Designing a minibinder against a Bacteroidota class II aldolase/adducin N-terminal domain-containing protein

The starting design is a 75-residue minibinder whose final strand pairs with target strands while its second and third helices rest on nearby hydrophobic side chains. All structures and binding outcomes here are computer predictions, not measurements.

Target: MRINDELIVITPSATDKGRMKWNEVGIMSLPGENLTPDLKPSIENALHINIYKKNRDISAIVHAHPVFASSFTAMNAQINTCLTAEARAICGQPKVVPYALMGTKELADIVAQYTAEADVLLLENHGILTTGSSLLQAFDKLEVLENAAKMTIIVELTGKKKELGRTRIQQLDKLFR

Starting binder: GSSSSSARRRRRRLALIKRRLREEFGDDGEEEIEVVANAAATVAESKGMNDEEAENNAVRMLRLALKYDATVVIV

Here is the predicted structure of the unmutated complex.
Amino acid sequence: MRINDELIVITPSATDKGRMKWNEVGIMSLPGENLTPDLKPSIENALHINIYKKNRDISAIVHAHPVFASSFTAMNAQINTCLTAEARAICGQPKVVPYALMGTKELADIVAQYTAEADVLLLENHGILTTGSSLLQAFDKLEVLENAAKMTIIVELTGKKKELGRTRIQQLDKLFR
Amino acid sequence: GSSSSSARRRRRRLALIKRRLREEFGDDGEEEIEVVANAAATVAESKGMNDEEAENNAVRMLRLALKYDATVVIV
């Protein structure tokens, strides 16, 4: 396999560090072959490869555990992306992926299905996954989502919410989504 | 030839990236800096990025890892 055409570079999370040293970077081929000397990819590496296999327009995936956004994966409440124009333009309407046991094919398959519908996903009782055509795009979605989650909590605590109206939301969706 | 030139380019790029990461994040994450710099250099080689793009990506990767406990996949 040529390195420039089908190289997947995967950095470990701090949570994965117990299974893989931080001084190691996972490199895998698109057929799922582990091209590094490490024994096994992390539990979540298969998830990421399956997403790419299903949606070839995706060039970057960020899976992360930002505290405020991740809290909404364990709430019966939604992150409000209608509080700022940037949140709506960058994150659209995030989708909630139903819970599945981590490290299973079920989780990998259902997450991959949802990446066809949205590029900002809340993985129920787990964390956040964003996708993009570049690391910058996926990174921006994560940071903007985390800020929107913080604002959602603050605004709900005040009881004085003022959202962008439906017409303004429709304009943002048409231009940026 | 090209093998030696490629190795020198990568080594120079790694030094630039590590300097940028230490400047942005201090010396506290030296293991993380090493990992992220190598990942960013590999991505830059694969995608034909210039040094500035590689440095900016490295900063994003390290920020994601330190602030959000993130896994980053780049294809």

Each step makes one or more swaps in the parent, the best design so far. Swapped residues are always the binder's.

1. Problem: Loop residue A70, just before the strand, rests on target A64. Claim: A70V and the parent are predicted to bind about equally. True or false? Solution: False; the variant is predicted to bind far worse and has no reliable placement. A branched side chain may not fit here.

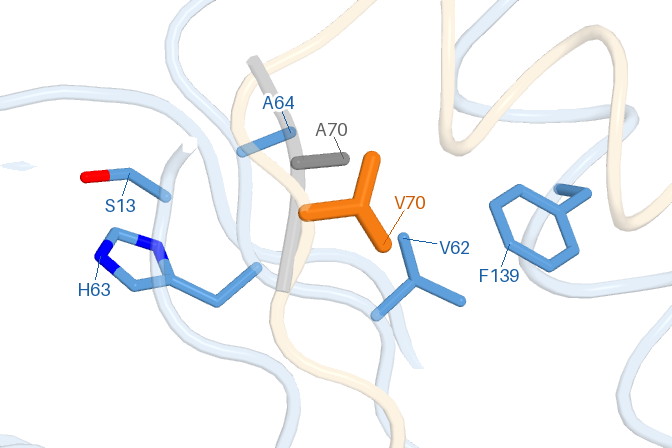
A70V near target H63, A64 and F139, with the old side chain gray, the new orange and target residues blue. Only one of the repeated predictions is pictured each time, with dashes for its possible hydrogen bonds; the discussion ignores those that don't recur across predictions.

2. Problem: S46 grazes target N4 and L7, N57 and R60 meet target L135, and T71 contacts target H48. Following S46H, N57Y, R60Y and T71F, how does predicted binding compare? Solution: It is far worse, with no dependable pose. The added rings may crowd the interface, but none can be blamed individually.

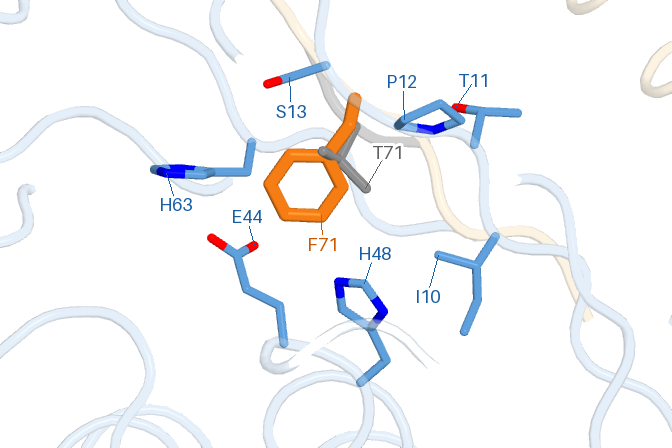
T71F near target E44, H48 and H63.

3. Problem: E31 has no steady contact, E32 touches target W22, Y68 hydrogen-bonds to target E143, and V73 lies against target I10 and H48. Is predicted binding better after E31D, E32D, Y68R and V73D? Solution: No, far worse, and the placement is uncertain. Burying a charge at 73 or losing the ring at 68 could be costly.

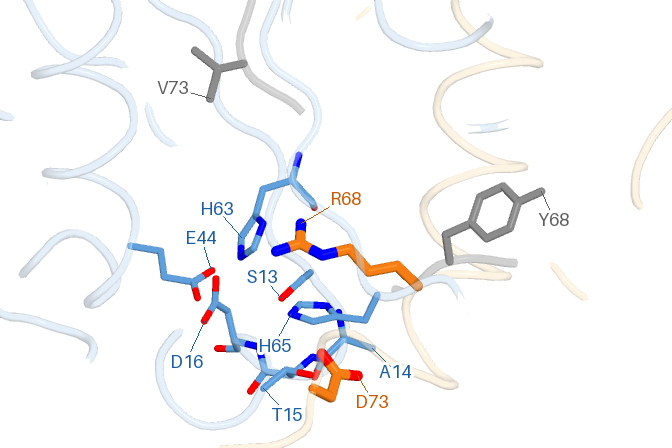
Overlay of Y68R and V73D with target T15, E44, H63 and H65.

4. Problem: On the third helix, R60, R63 and L64 all touch target F139. Is modelled binding worse or better with R60K, R63I and L64M? Solution: Far worse. No trustworthy pose emerges, so contacts cannot explain it, though packing around target F139 may be disturbed.

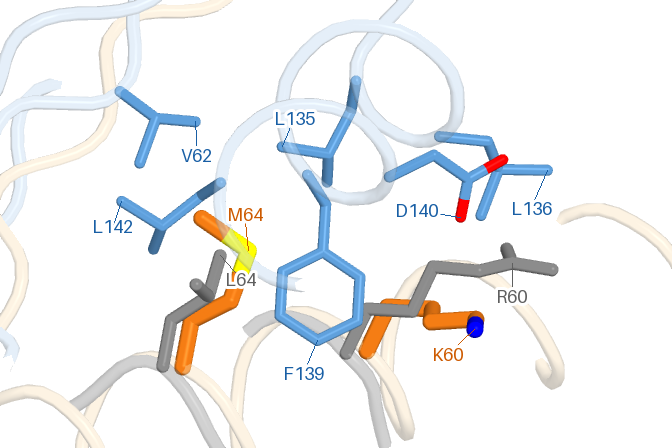
L64M and R60K near target V62, L135 and F139.

5. Problem: S46 skims target L7, R60 covers target L135, L136 and F139, and terminal V75 meets target I8 and Y52. Are S46K, R60Y and V75R likely to harm predicted binding? Solution: Yes, greatly. The variant finds no convincing position, leaving the cause unresolved.

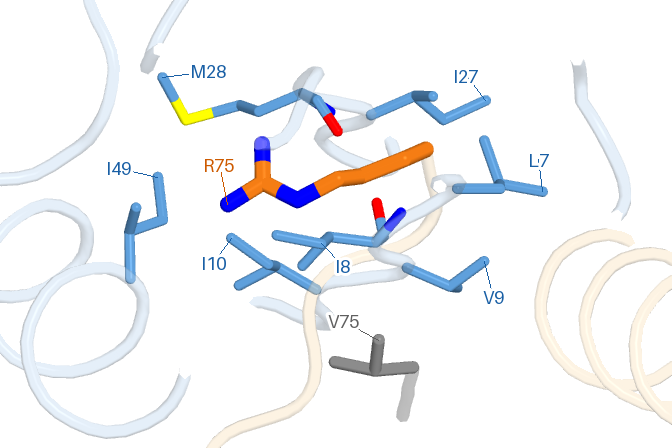
Overlay of V75R with target L7, I8, V9 and I10.

6. Problem: Strand residue V73 sits against target I10 and H48. Claim: V73S and the parent are predicted to bind about equally. True or false? Solution: False; the variant is predicted to bind better and becomes the parent. Serine keeps the backbone pairing with target I61 and adds hydrogen bonds to target H48 and Y52. A small, neutral hydroxyl apparently suits these polar rings.

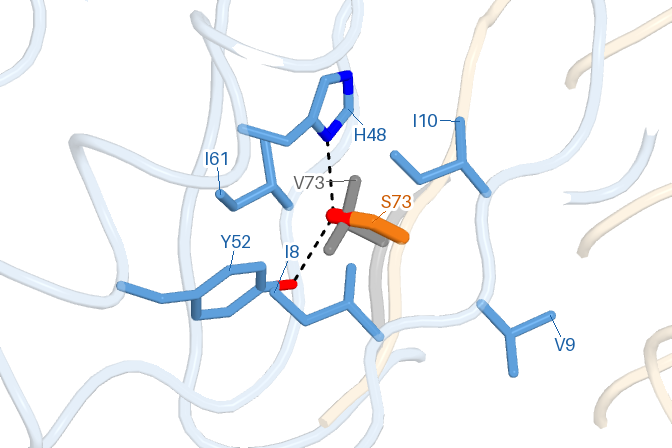
V73S near target I10, H48 and Y52.

7. Problem: V72 pairs through its backbone with target T11. Following V72I, how does predicted binding compare? Solution: It is comparable, and the parent stays. The same hydrogen bonds persist, and the extra carbon finds no new contact.

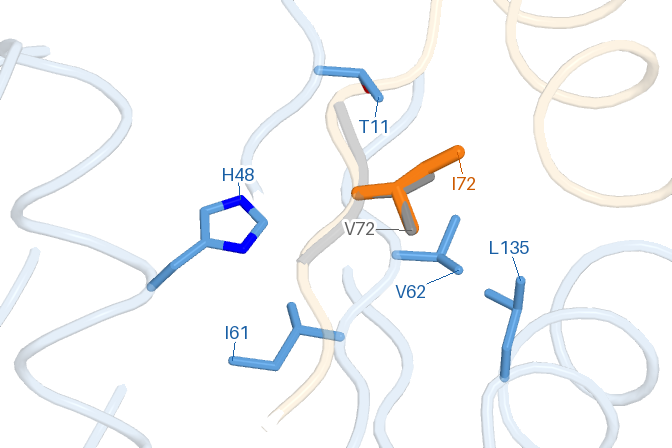
V72I near target T11, V62 and L135.

8. Problem: E31 forms a salt bridge with target K17, R60 and I74 touch target L135, and Y68 contacts target P66, L142 and E143. Is predicted binding better after E31Y, R60S, Y68H and I74V? Solution: No, far worse. The binder shifts, S60 makes almost no contact, and V74 pairs with target I8 instead of V9. H68 still bonds to target E143 but loses the backbone bond to target H65. Thinner packing and a slipped strand may both contribute.

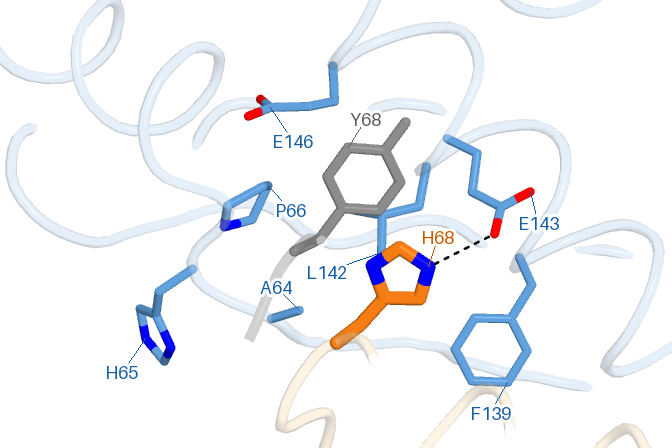
Y68H near target F139, L142 and E143.

9. Problem: V35 leans on target W22, V43 on target V9, and R60 on target L135, L136 and F139. Is modelled binding worse or better with V35I, V43Y and R60Y? Solution: Far worse. I35 moves to target L39, Y43 adds target L7, and Y60 retains only target L135. The larger side chains may displace the helices, as Y68 also loses its backbone bond to target H65.

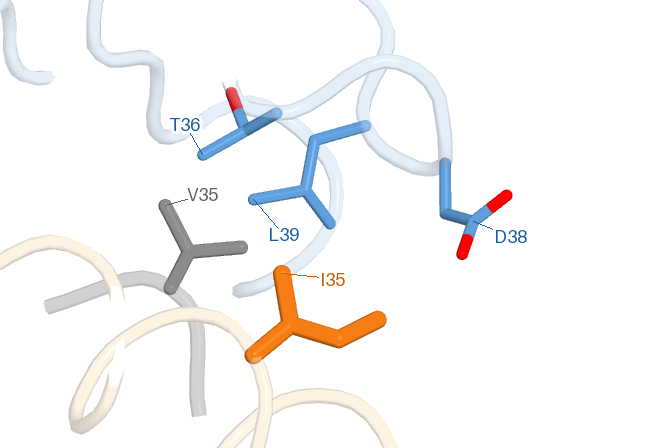
V35I near target T36, D38 and L39, with the old binder overlaid on the new pose.

10. Problem: V75 contacts target D5, I8, Y52 and S59. Is V75R alone likely to harm predicted binding? Solution: Yes, greatly, and no reliable pose remains. This parent seems unable to accommodate a long, charged side chain there.

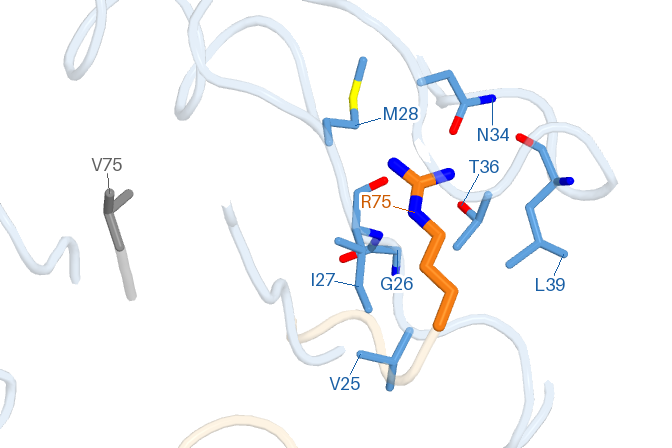
Overlay of V75R with target V25, I27 and M28.

11. Problem: E32 brushes target K17 and W22, R60 covers target L135, L136 and F139, and V72 pairs with target T11. Claim: E32Q, R60Y and V72I together leave predicted binding about equal. True or false? Solution: False; it improves, and all three carry forward. The binder shifts, with Q32 grazing target T11 and P12, Y60 hydrogen-bonding to target D140, and I72 nestling among target T11, V62, L135 and F139. V72I was neutral alone and R60Y appeared in losing sets, so the benefit probably depends on the combination.

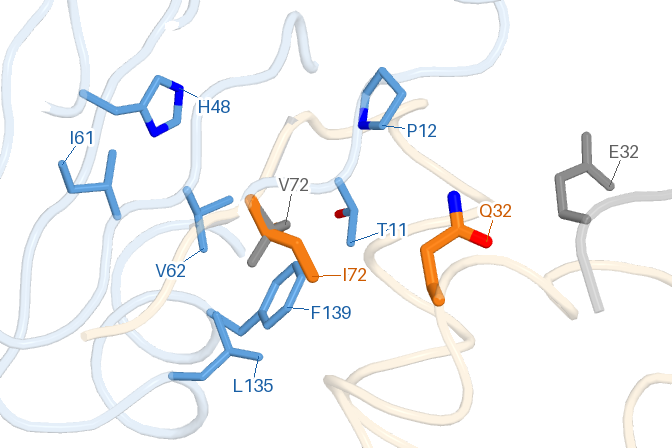
V72I and E32Q near target T11, P12, V62 and F139.

12. Problem: E31 forms a salt bridge with target K17, D69 hydrogen-bonds to target A14 and T15, I74 touches target L135, and V75 meets target I8, Y52 and S59. Following E31V, D69G, I74V and V75R, how does predicted binding compare? Solution: It is far worse, and the pose moves. V74 keeps its contacts and R75 bonds to target backbone around N55, but V31 lacks a steady partner and G69 loses target T15. Removing the aspartate may loosen the loop.

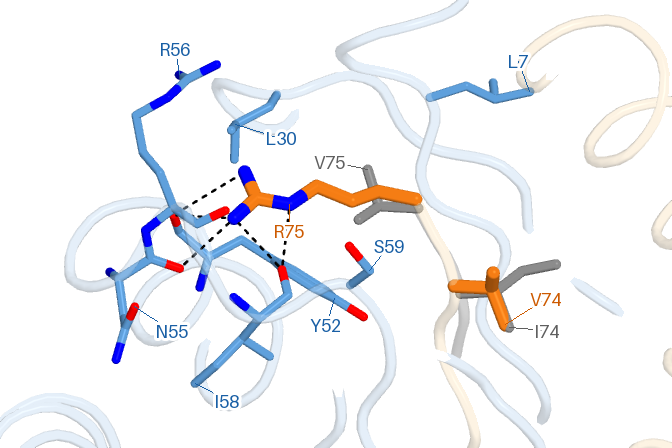
V75R and I74V near target Y52, N55, R56 and S59.

13. Problem: T71 bonds to the backbone of target S13 and H63; E31, I74 and V75 sit as before. Is predicted binding better after E31V, T71N, I74V and V75R? Solution: Better, yes, and this becomes the parent. N71 hydrogen-bonds to target H48 and T11. R75 forms a salt bridge with target E6 and bonds to the backbone of target Y52, N55 and I58, despite target R56's like charge. V31 makes only light contact, and V74 still touches target L135. Only positions 69 and 71 differ from step 12, so keeping D69, gaining N71, or both probably explains the reversal.

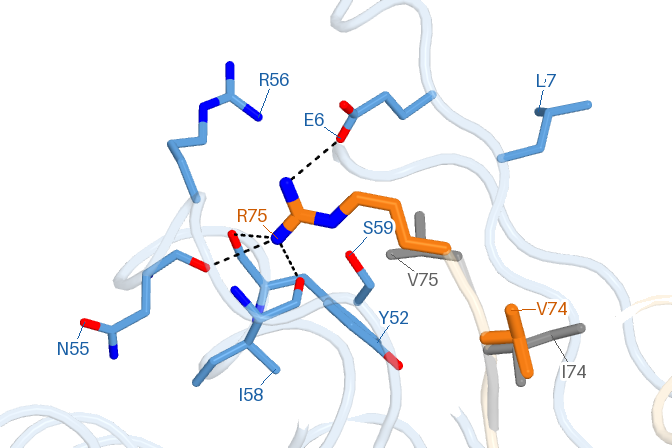
V75R and I74V near target E6, Y52, R56 and S59.

14. Problem: V31 grazes target T11 and N23 to V25, V36 brushes target L135, and N71 bonds to target H48. Is modelled binding worse or better with V31W, V36Y and N71S? Solution: Far worse, in a different pose. W31 reaches target I27 and L35, Y36 meets target W22, and S71 takes over S73's partners. The strand appears to slide by two residues, perhaps pushed by the new rings.

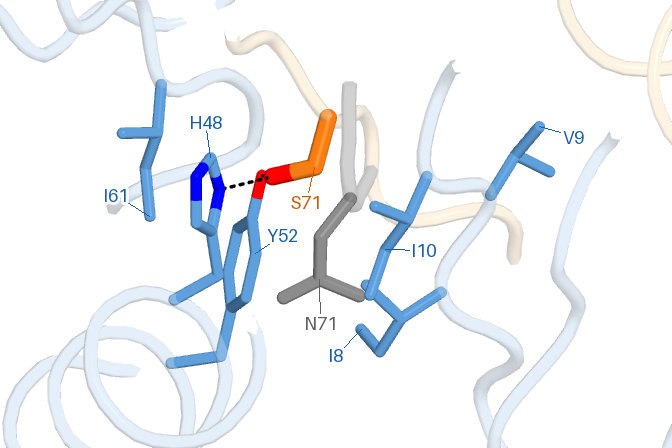
N71S near target I10, H48 and Y52, with the old binder overlaid on the new pose.

15. Problem: V43 touches target L136, L64 meets target F139 and E143, and D69 bonds to target T15. Are V43I, L64I and D69S likely to harm predicted binding? Solution: Yes, greatly. The binder shifts, I43 loses steady contact, I64 turns to target L135 and F139, and S69 gives up the hydrogen bonds. This echoes step 12, though D69 is never swapped alone.

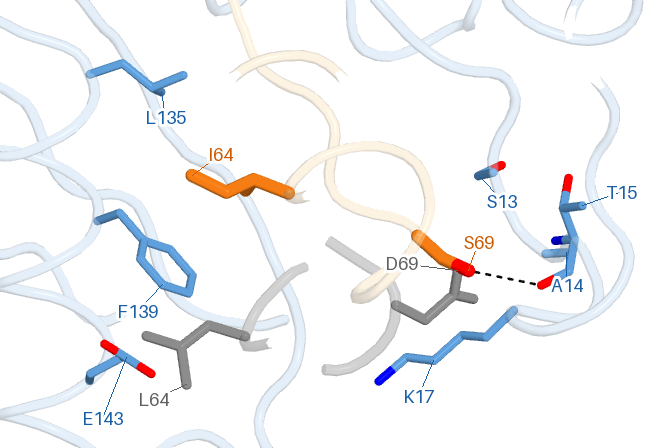
D69S and L64I near target T15, L135 and F139.

The best design comes from step 13 and carries E31V, E32Q, R60Y, T71N, V72I, V73S, I74V and V75R. It is predicted to bind far better than the start, with a confidently modelled interface.

Final binder: GSSSSSARRRRRRLALIKRRLREEFGDDGEVQIEVVANAAATVAESKGMNDEEAENNAVYMLRLALKYDANISVR

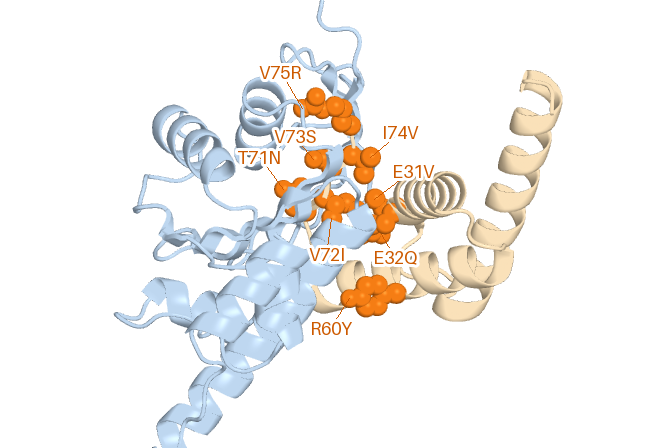
The final complex, with the target pale blue, the binder pale orange and side chains changed from the start as orange spheres.

The predictions favor a binder strand at 71 to 75 held in register with target V9, T11, S59, I61 and H63. Its side chains alternate: neutral, polar N71 and S73 face target H48, while hydrophobic I72 and V74 face target L135. Only S73 shows a benefit in isolation, and R75 is favored only alongside other swaps.

The binder's helices should cover target L135, L136 and F139 with nonpolar groups such as A39, V43, M61 and L64, edged by Y60 and Y68 bonding to target D140 and E143. In the loop, the predictions favor keeping D69 for target T15 and a small alanine at 70. They disfavor branching at 70 and, less certainly, charge at 73 or added bulk on the second helix.